Side-chain swaps in a minibinder against diphosphoinositol-polyphosphate diphosphatase

The target was a diphosphoinositol-polyphosphate diphosphatase from Bdelloidea.

Target sequence: MCPFVDRRSQEEKQGIEICINFYYVYFFYNVIKLLIFLSEIEIEEKIKRSVFFVSVLRRIEMTGNNPLEKDDNKMRFFDDDGYRQRAACVCVRNQYEDEILLITSHRDKSSWIFPGGGVEPNESPHEAAHRELYEEAGVKGRILRELGIFENRERNHRTTVFVVYFEEEYDDWDDKRLIGRQRNWYHIKDVYSLLTNSKPSQLKFLEKFISTSPNRINLLHEISS

Starting binder sequence: SEEEKQATKARLELAINIYEYLIPELKKLPPDAPEEKKKAYKLAIRRFKLAIEYNEELLDKMD

This is the structural model for those sequences.
Amino acid sequence: MCPFVDRRSQEEKQGIEICINFYYVYFFYNVIKLLIFLSEIEIEEKIKRSVFFVSVLRRIEMTGNNPLEKDDNKMRFFDDDGYRQRAACVCVRNQYEDEILLITSHRDKSSWIFPGGGVEPNESPHEAAHRELYEEAGVKGRILRELGIFENRERNHRTTVFVVYFEEEYDDWDDKRLIGRQRNWYHIKDVYSLLTNSKPSQLKFLEKFISTSPNRINLLHEISS
Amino acid sequence: SEEEKQATKARLELAINIYEYLIPELKKLPPDAPEEKKKAYKLAIRRFKLAIEYNEELLDKMD
Repeated sequence: MCPFVDRRSQEEKQGIEICINFYYVYFFYNVIKLLIFLSEIEIEEKIKRSVFFVSVLRRIEMTGNNPLEKDDNKMRFFDDDGYRQRAACVCVRNQYEDEILLITSHRDKSSWIFPGGGVEPNESPHEAAHRELYEEAGVKGRILRELGIFENRERNHRTTVFVVYFEEEYDDWDDKRLIGRQRNWYHIKDVYSLLTNSKPSQLKFLEKFISTSPNRINLLHEISS
Repeated sequence: SEEEKQATKARLELAINIYEYLIPELKKLPPDAPEEKKKAYKLAIRRFKLAIEYNEELLDKMD
């Protein structure tokens, strides 16, 4: 660097800042990986740093460089065309399938949605459905049937949806402790309006659930009343 | 603006990708690690998944 060119120091500082931002993301990515792998994790500090992390990423996206897009480091499960695999649960309380488990969304505690999340490495959608139901709602059950795979083209997600029969409900679970996530059993007549207000993209899960239910005539009657 | 909206979407997607990359690394904890470390790693994995969920919800609201 030439220390005697003050007129150009602003341009050099901007260039250095861009280079630092690029290497900072690559360095931060590897440092976070190492620190988490090798040491204890400060959970609250990681959440606080998520806001800081987003602002750093915003700066780097302005340069157009993303070193994290290496294909060899893909730990997400994708279908052949690059869609992310997800699983979700329509958890029923009884054989009539007229009481449905919903959870509050993370961002908005007044929003009620189906439990679900991303499929992990070496995990089937079947296993992911059980895991997410337990982590998000503190519930265990058995899968009765699969409703199918539902695409979200805007998010590039494919969600496999399962009907799960409730077996056990725990008073203490991960998301209750971590974010105060709530769970509740809603009667089928209320679920349609809750999802319409909270997450309309999940209405197709509800519609398929009803159409495949052994009790579908009664469920349709209760929704229309 | 539309340019700022697209830049924000790209930023949120990148953050999601980073969290998803890091989660499997946390699962490589040796089985003989101290129980305190195992509990801390399990909790951190869940916090990263919750951060992913939060960013996904922000993306959904931008559409």

All structures and binding outcomes described here were predicted by computer, and none was measured in an assay.

The first mutant carried A44M, in the binder's second helix, where alanine touched target I41. Predicted affinity was about the same. Methionine met target I36 instead, apparently trading one nonpolar contact for another, and the starting design remained the current lead.

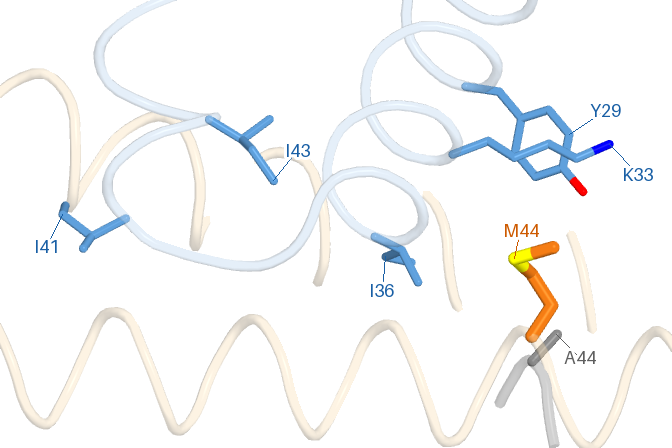
A44M near target I36 and I41, with the old side chain gray, the new one orange and target residues blue. The close-ups each come from a single predicted structure, whose polar contacts are dashed; the text follows the consensus of the predictions, so the two can differ.

N17L replaced a first-helix asparagine that had no stable partner on the target. The predicted effect was neutral. Leucine reached target P67, but the binder moved, and contacts lost elsewhere may have offset the gains.

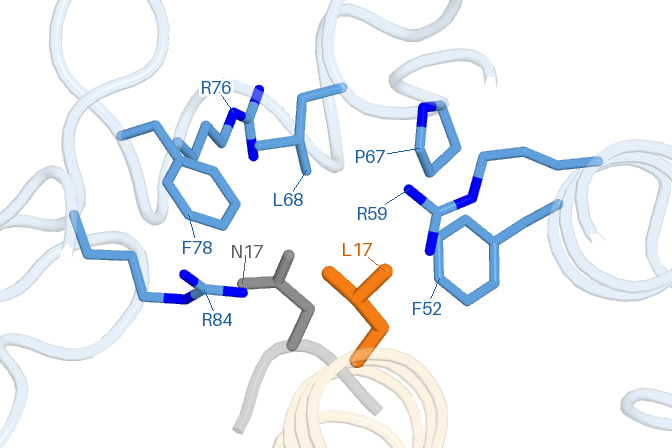
N17L with target P67, L68 and R84.

E53L removed a second-helix glutamate that lay against target H106 and formed a salt bridge with target R181, near the target's acidic E136 and D175. Predicted affinity was far lower. The binder could no longer be placed reliably, so there were no new contacts to read, but the acid may have been an anchor despite its like-charged neighbors.

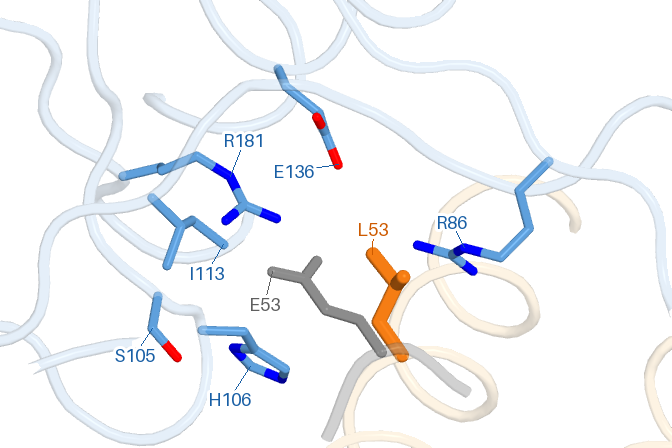
E53L with target H106, E136 and R181.

P24I changed a proline in the first helix that rested on target M75. This swap was predicted to improve binding greatly, and the mutant became the current lead. Isoleucine settled against target N73 and F77, while binder E20 also reached F77 and binder E57 gained a hydrogen bond to target S105. Better nonpolar packing probably helped, as might a more regular helix, since proline lacks the backbone hydrogen that helical bonding needs.

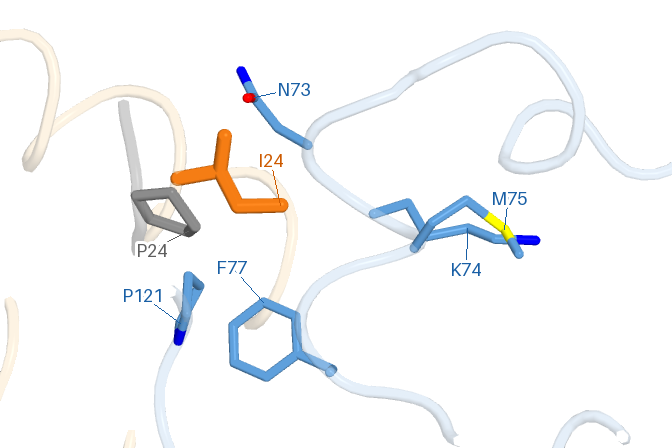
P24I with target N73, M75 and F77.

On that background, K27S shortened a first-helix lysine that formed a salt bridge with target E120. Predicted affinity was higher, so the current lead now carried P24I+K27S. Serine touched target P121, and binder K49 gained a hydrogen bond to the backbone of target G118 and a salt bridge with target E132. The smaller residue may have let the binder seat itself well enough to outweigh the lost charge pair.

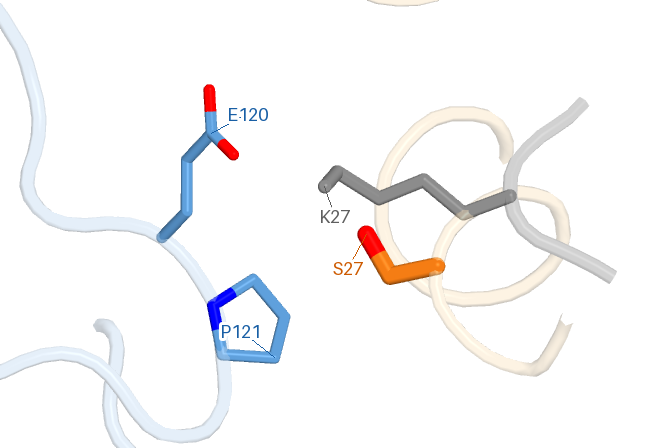
K27S with target E120 and P121.

L59Q altered a leucine near the end of the second helix that leaned on target R155. The prediction hardly moved, and leucine stayed. Glutamine kept that contact and added a hydrogen bond to the arginine, which perhaps only replaced bonds to water.

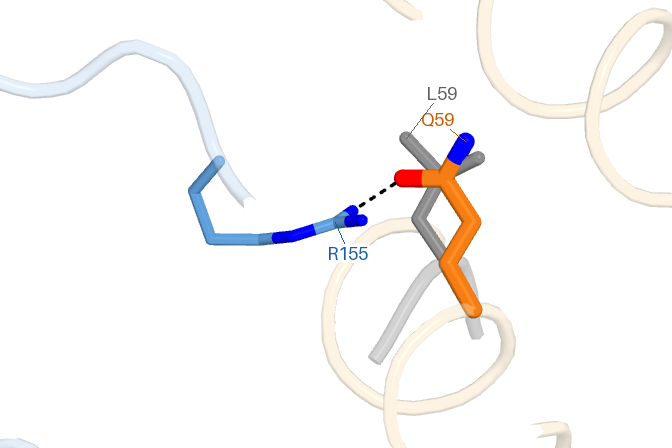
L59Q beside target R155.

A40M enlarged an alanine early in the second helix, next to target I43. By the model, the mutant was about as likely to bind as the current lead. Methionine reached target F37 and L38, and binder K37 paired with target E40. These added contacts did not explain the flat result.

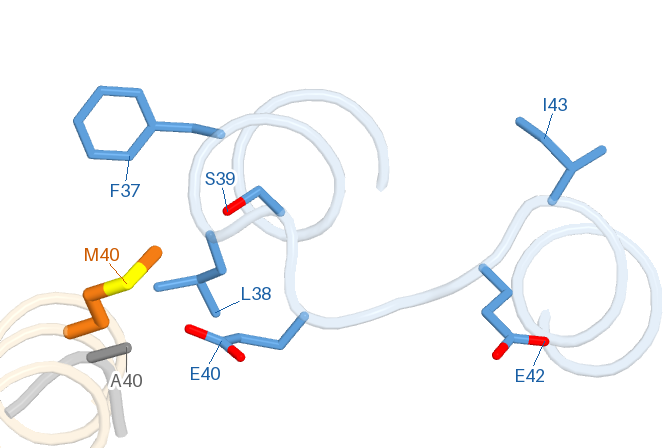
A40M with target F37, L38 and I43.

E20K reversed the charge of a first-helix glutamate that touched target F77 and made a salt bridge with target R84. The predicted effect was strongly negative. Lysine remained beside R84, putting two positive charges together, and binder N17 lost its hydrogen bond to that arginine. Repulsion was the likely cause.

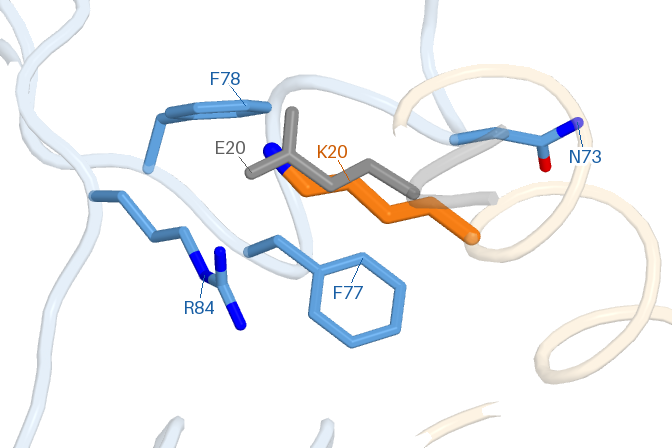
E20K with target F77 and R84.

L58Y put an aromatic ring where a second-helix leucine lay along target R107. It was expected neither to help nor to hurt. Tyrosine lay along the same arginine, suggesting that either side chain offered it enough surface.

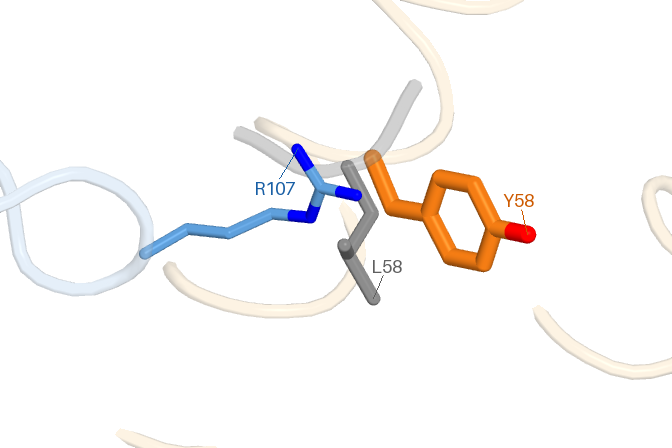
L58Y beside target R107.

R46P replaced a second-helix arginine that formed salt bridges with target E132, E135, E136 and D175 and touched target L178. The model made this mutant far less likely to bind. No dependable bound arrangement emerged. Proline removed the charge that matched this acidic cluster and probably distorted the helix too, and the swap could not separate the two effects.

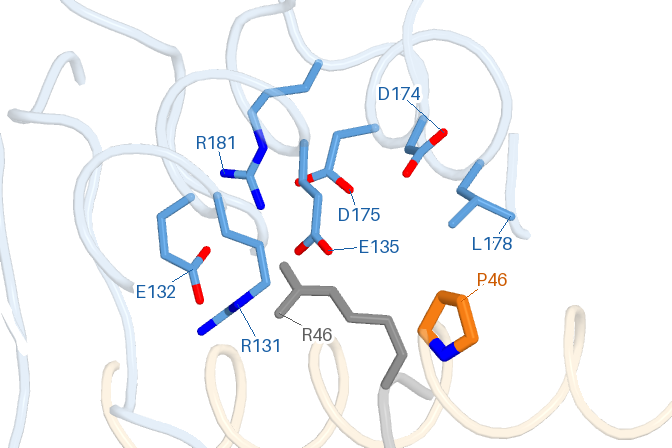
R46P with target E132, E135, D175 and L178.

Y21V trimmed a first-helix tyrosine that contacted target R59. Predicted affinity was essentially unchanged. Valine found no lasting partner, which implied that the ring's contact had contributed little.

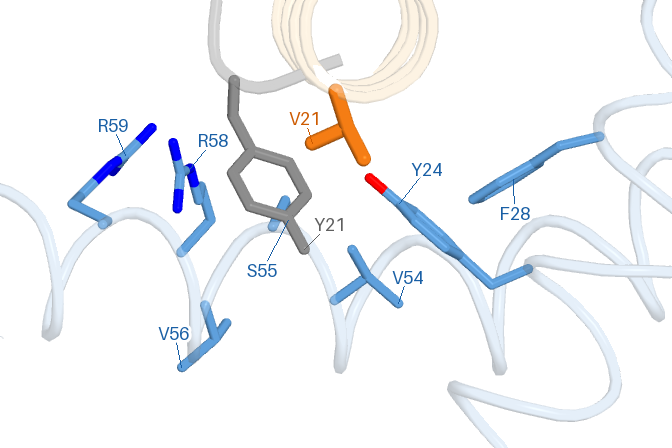
Y21V with target V56 and R59.

E56D took one carbon from a second-helix glutamate that was hydrogen-bonded to target H157. The swap was expected to hurt binding. Aspartate formed salt bridges with target R86 and R155 instead, but binder S27 left target P121, and binder K49 exchanged target G118 and E132 for E135. The shorter acid may have drawn the binder away from the seating that came with K27S.

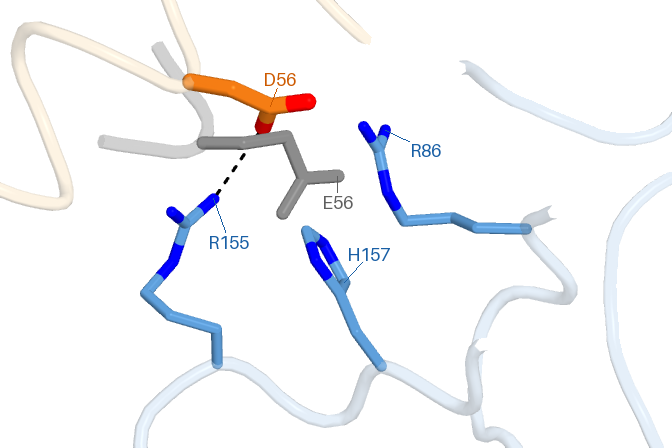
E56D with target R86, R155 and H157.

A15F added bulk at a first-helix alanine with no consistent target contact. Modelled binding stayed level. Phenylalanine made no consistent contact either, so its extra surface presumably went unused.

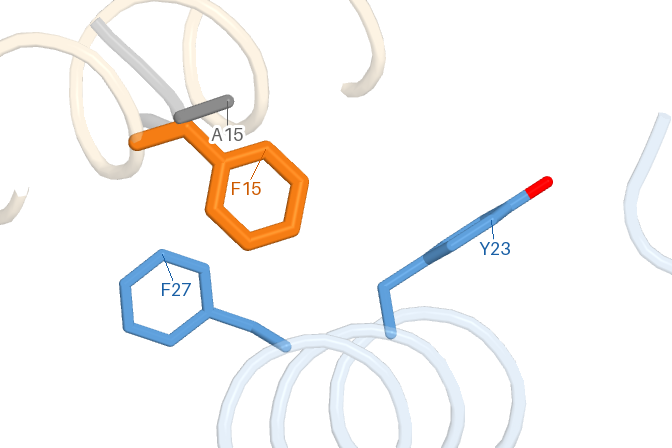
A15F with target Y23 and F27.

E53V returned to the binder glutamate that paired with target R181 and, in the current lead, also hydrogen-bonded to the backbone of target H106. It was predicted to impair binding severely. Valine still touched H106 but could make neither polar interaction. Together with E53L, this suggested that nonpolar contact could not stand in for the carboxylate.

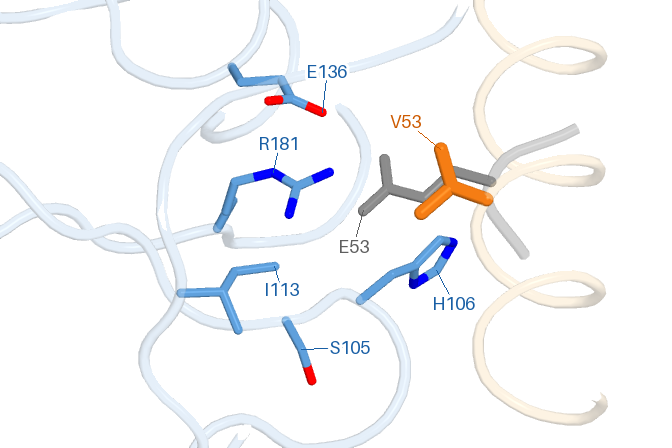
E53V with target H106, E136 and R181.

Y21L put leucine in place of the binder tyrosine next to target R59. The predicted effect was negligible. Like valine, leucine had no regular contact with the target, further evidence that this position did not need a ring.

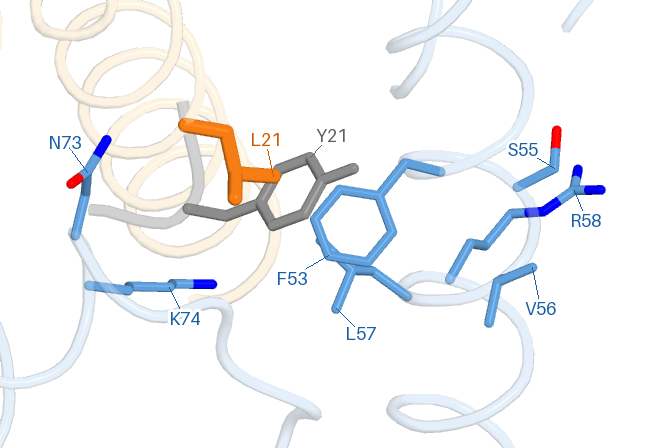
Y21L with target S55, V56 and R58.

E20W placed a large neutral ring where the binder's glutamate met target F77 and R84. Predicted affinity held about steady, and glutamate was retained. Tryptophan lay against target R84 and G118, perhaps making up in packing for the missing salt bridge. The penalty for E20K therefore seemed to come more from adding a positive charge than from removing a negative one.

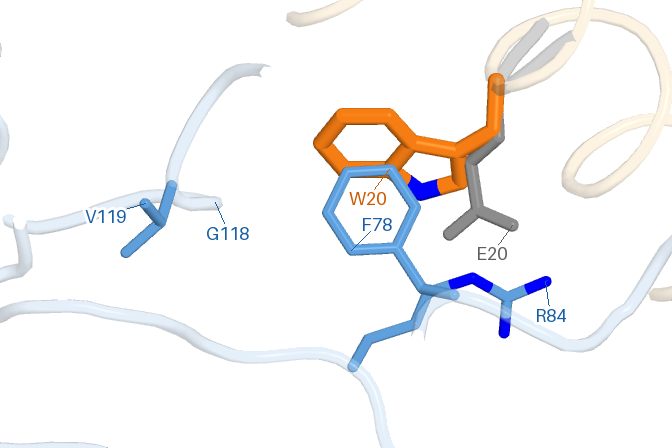
E20W with target R84 and G118, the old binder overlaid on the new pose.

L59P swapped the second-helix leucine beside target R155 for proline. Predicted affinity was much lower. Proline still touched R155, but binder E53 lost its hydrogen bond to target H106 and binder S27 parted from target P121. Since glutamine had been tolerated here, strain on the helix was a likelier cause than the absence of leucine.

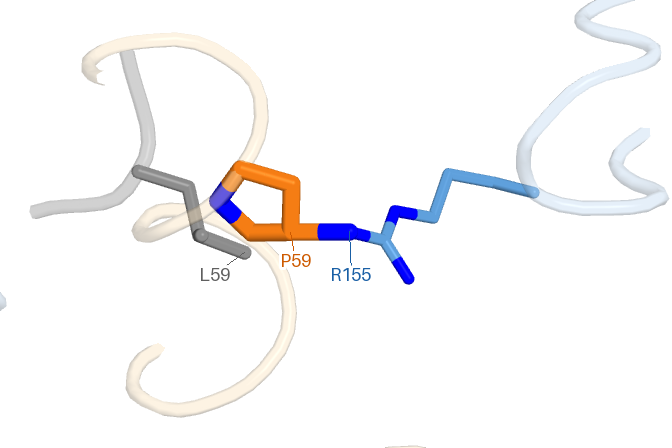
L59P beside target R155.

The best design overall was P24I+K27S, with a confidently modelled interface and far higher predicted affinity than the start.

Final binder sequence: SEEEKQATKARLELAINIYEYLIIELSKLPPDAPEEKKKAYKLAIRRFKLAIEYNEELLDKMD

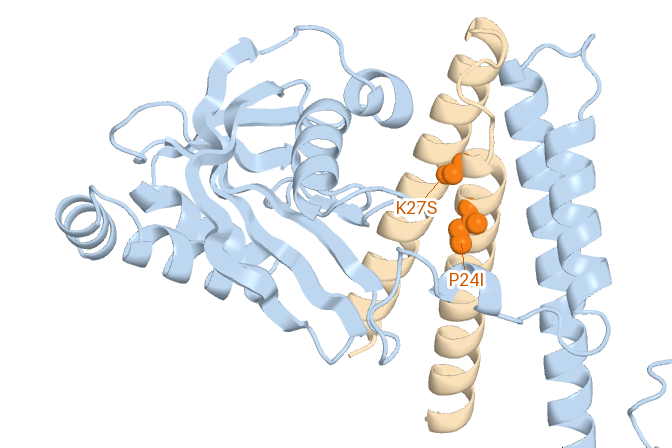
The whole final complex, with the target pale blue, the binder pale orange and the changed side chains I24 and S27 as orange spheres.

The predictions favored a binder whose second helix matched the target's charges: arginine at binder position 46 for the acidic cluster of target E132, E135, E136 and D175, and glutamate at 53 for target H106 and R181. At binder position 56 they preferred glutamate, which reached target H157, to aspartate. On the first helix they favored isoleucine at 24, against target N73 and F77, and a small serine at 27, beside target P121. Binder position 20, facing target R84, accepted either an acid or a large aromatic ring.

The predictions disfavored lysine at binder position 20, nonpolar replacements at 53, and proline at helical positions 24, 46 and 59. The swaps tried at binder positions 15, 17, 21, 40, 44 and 58 made little difference, so added bulk or a new contact alone was no sign of higher predicted affinity.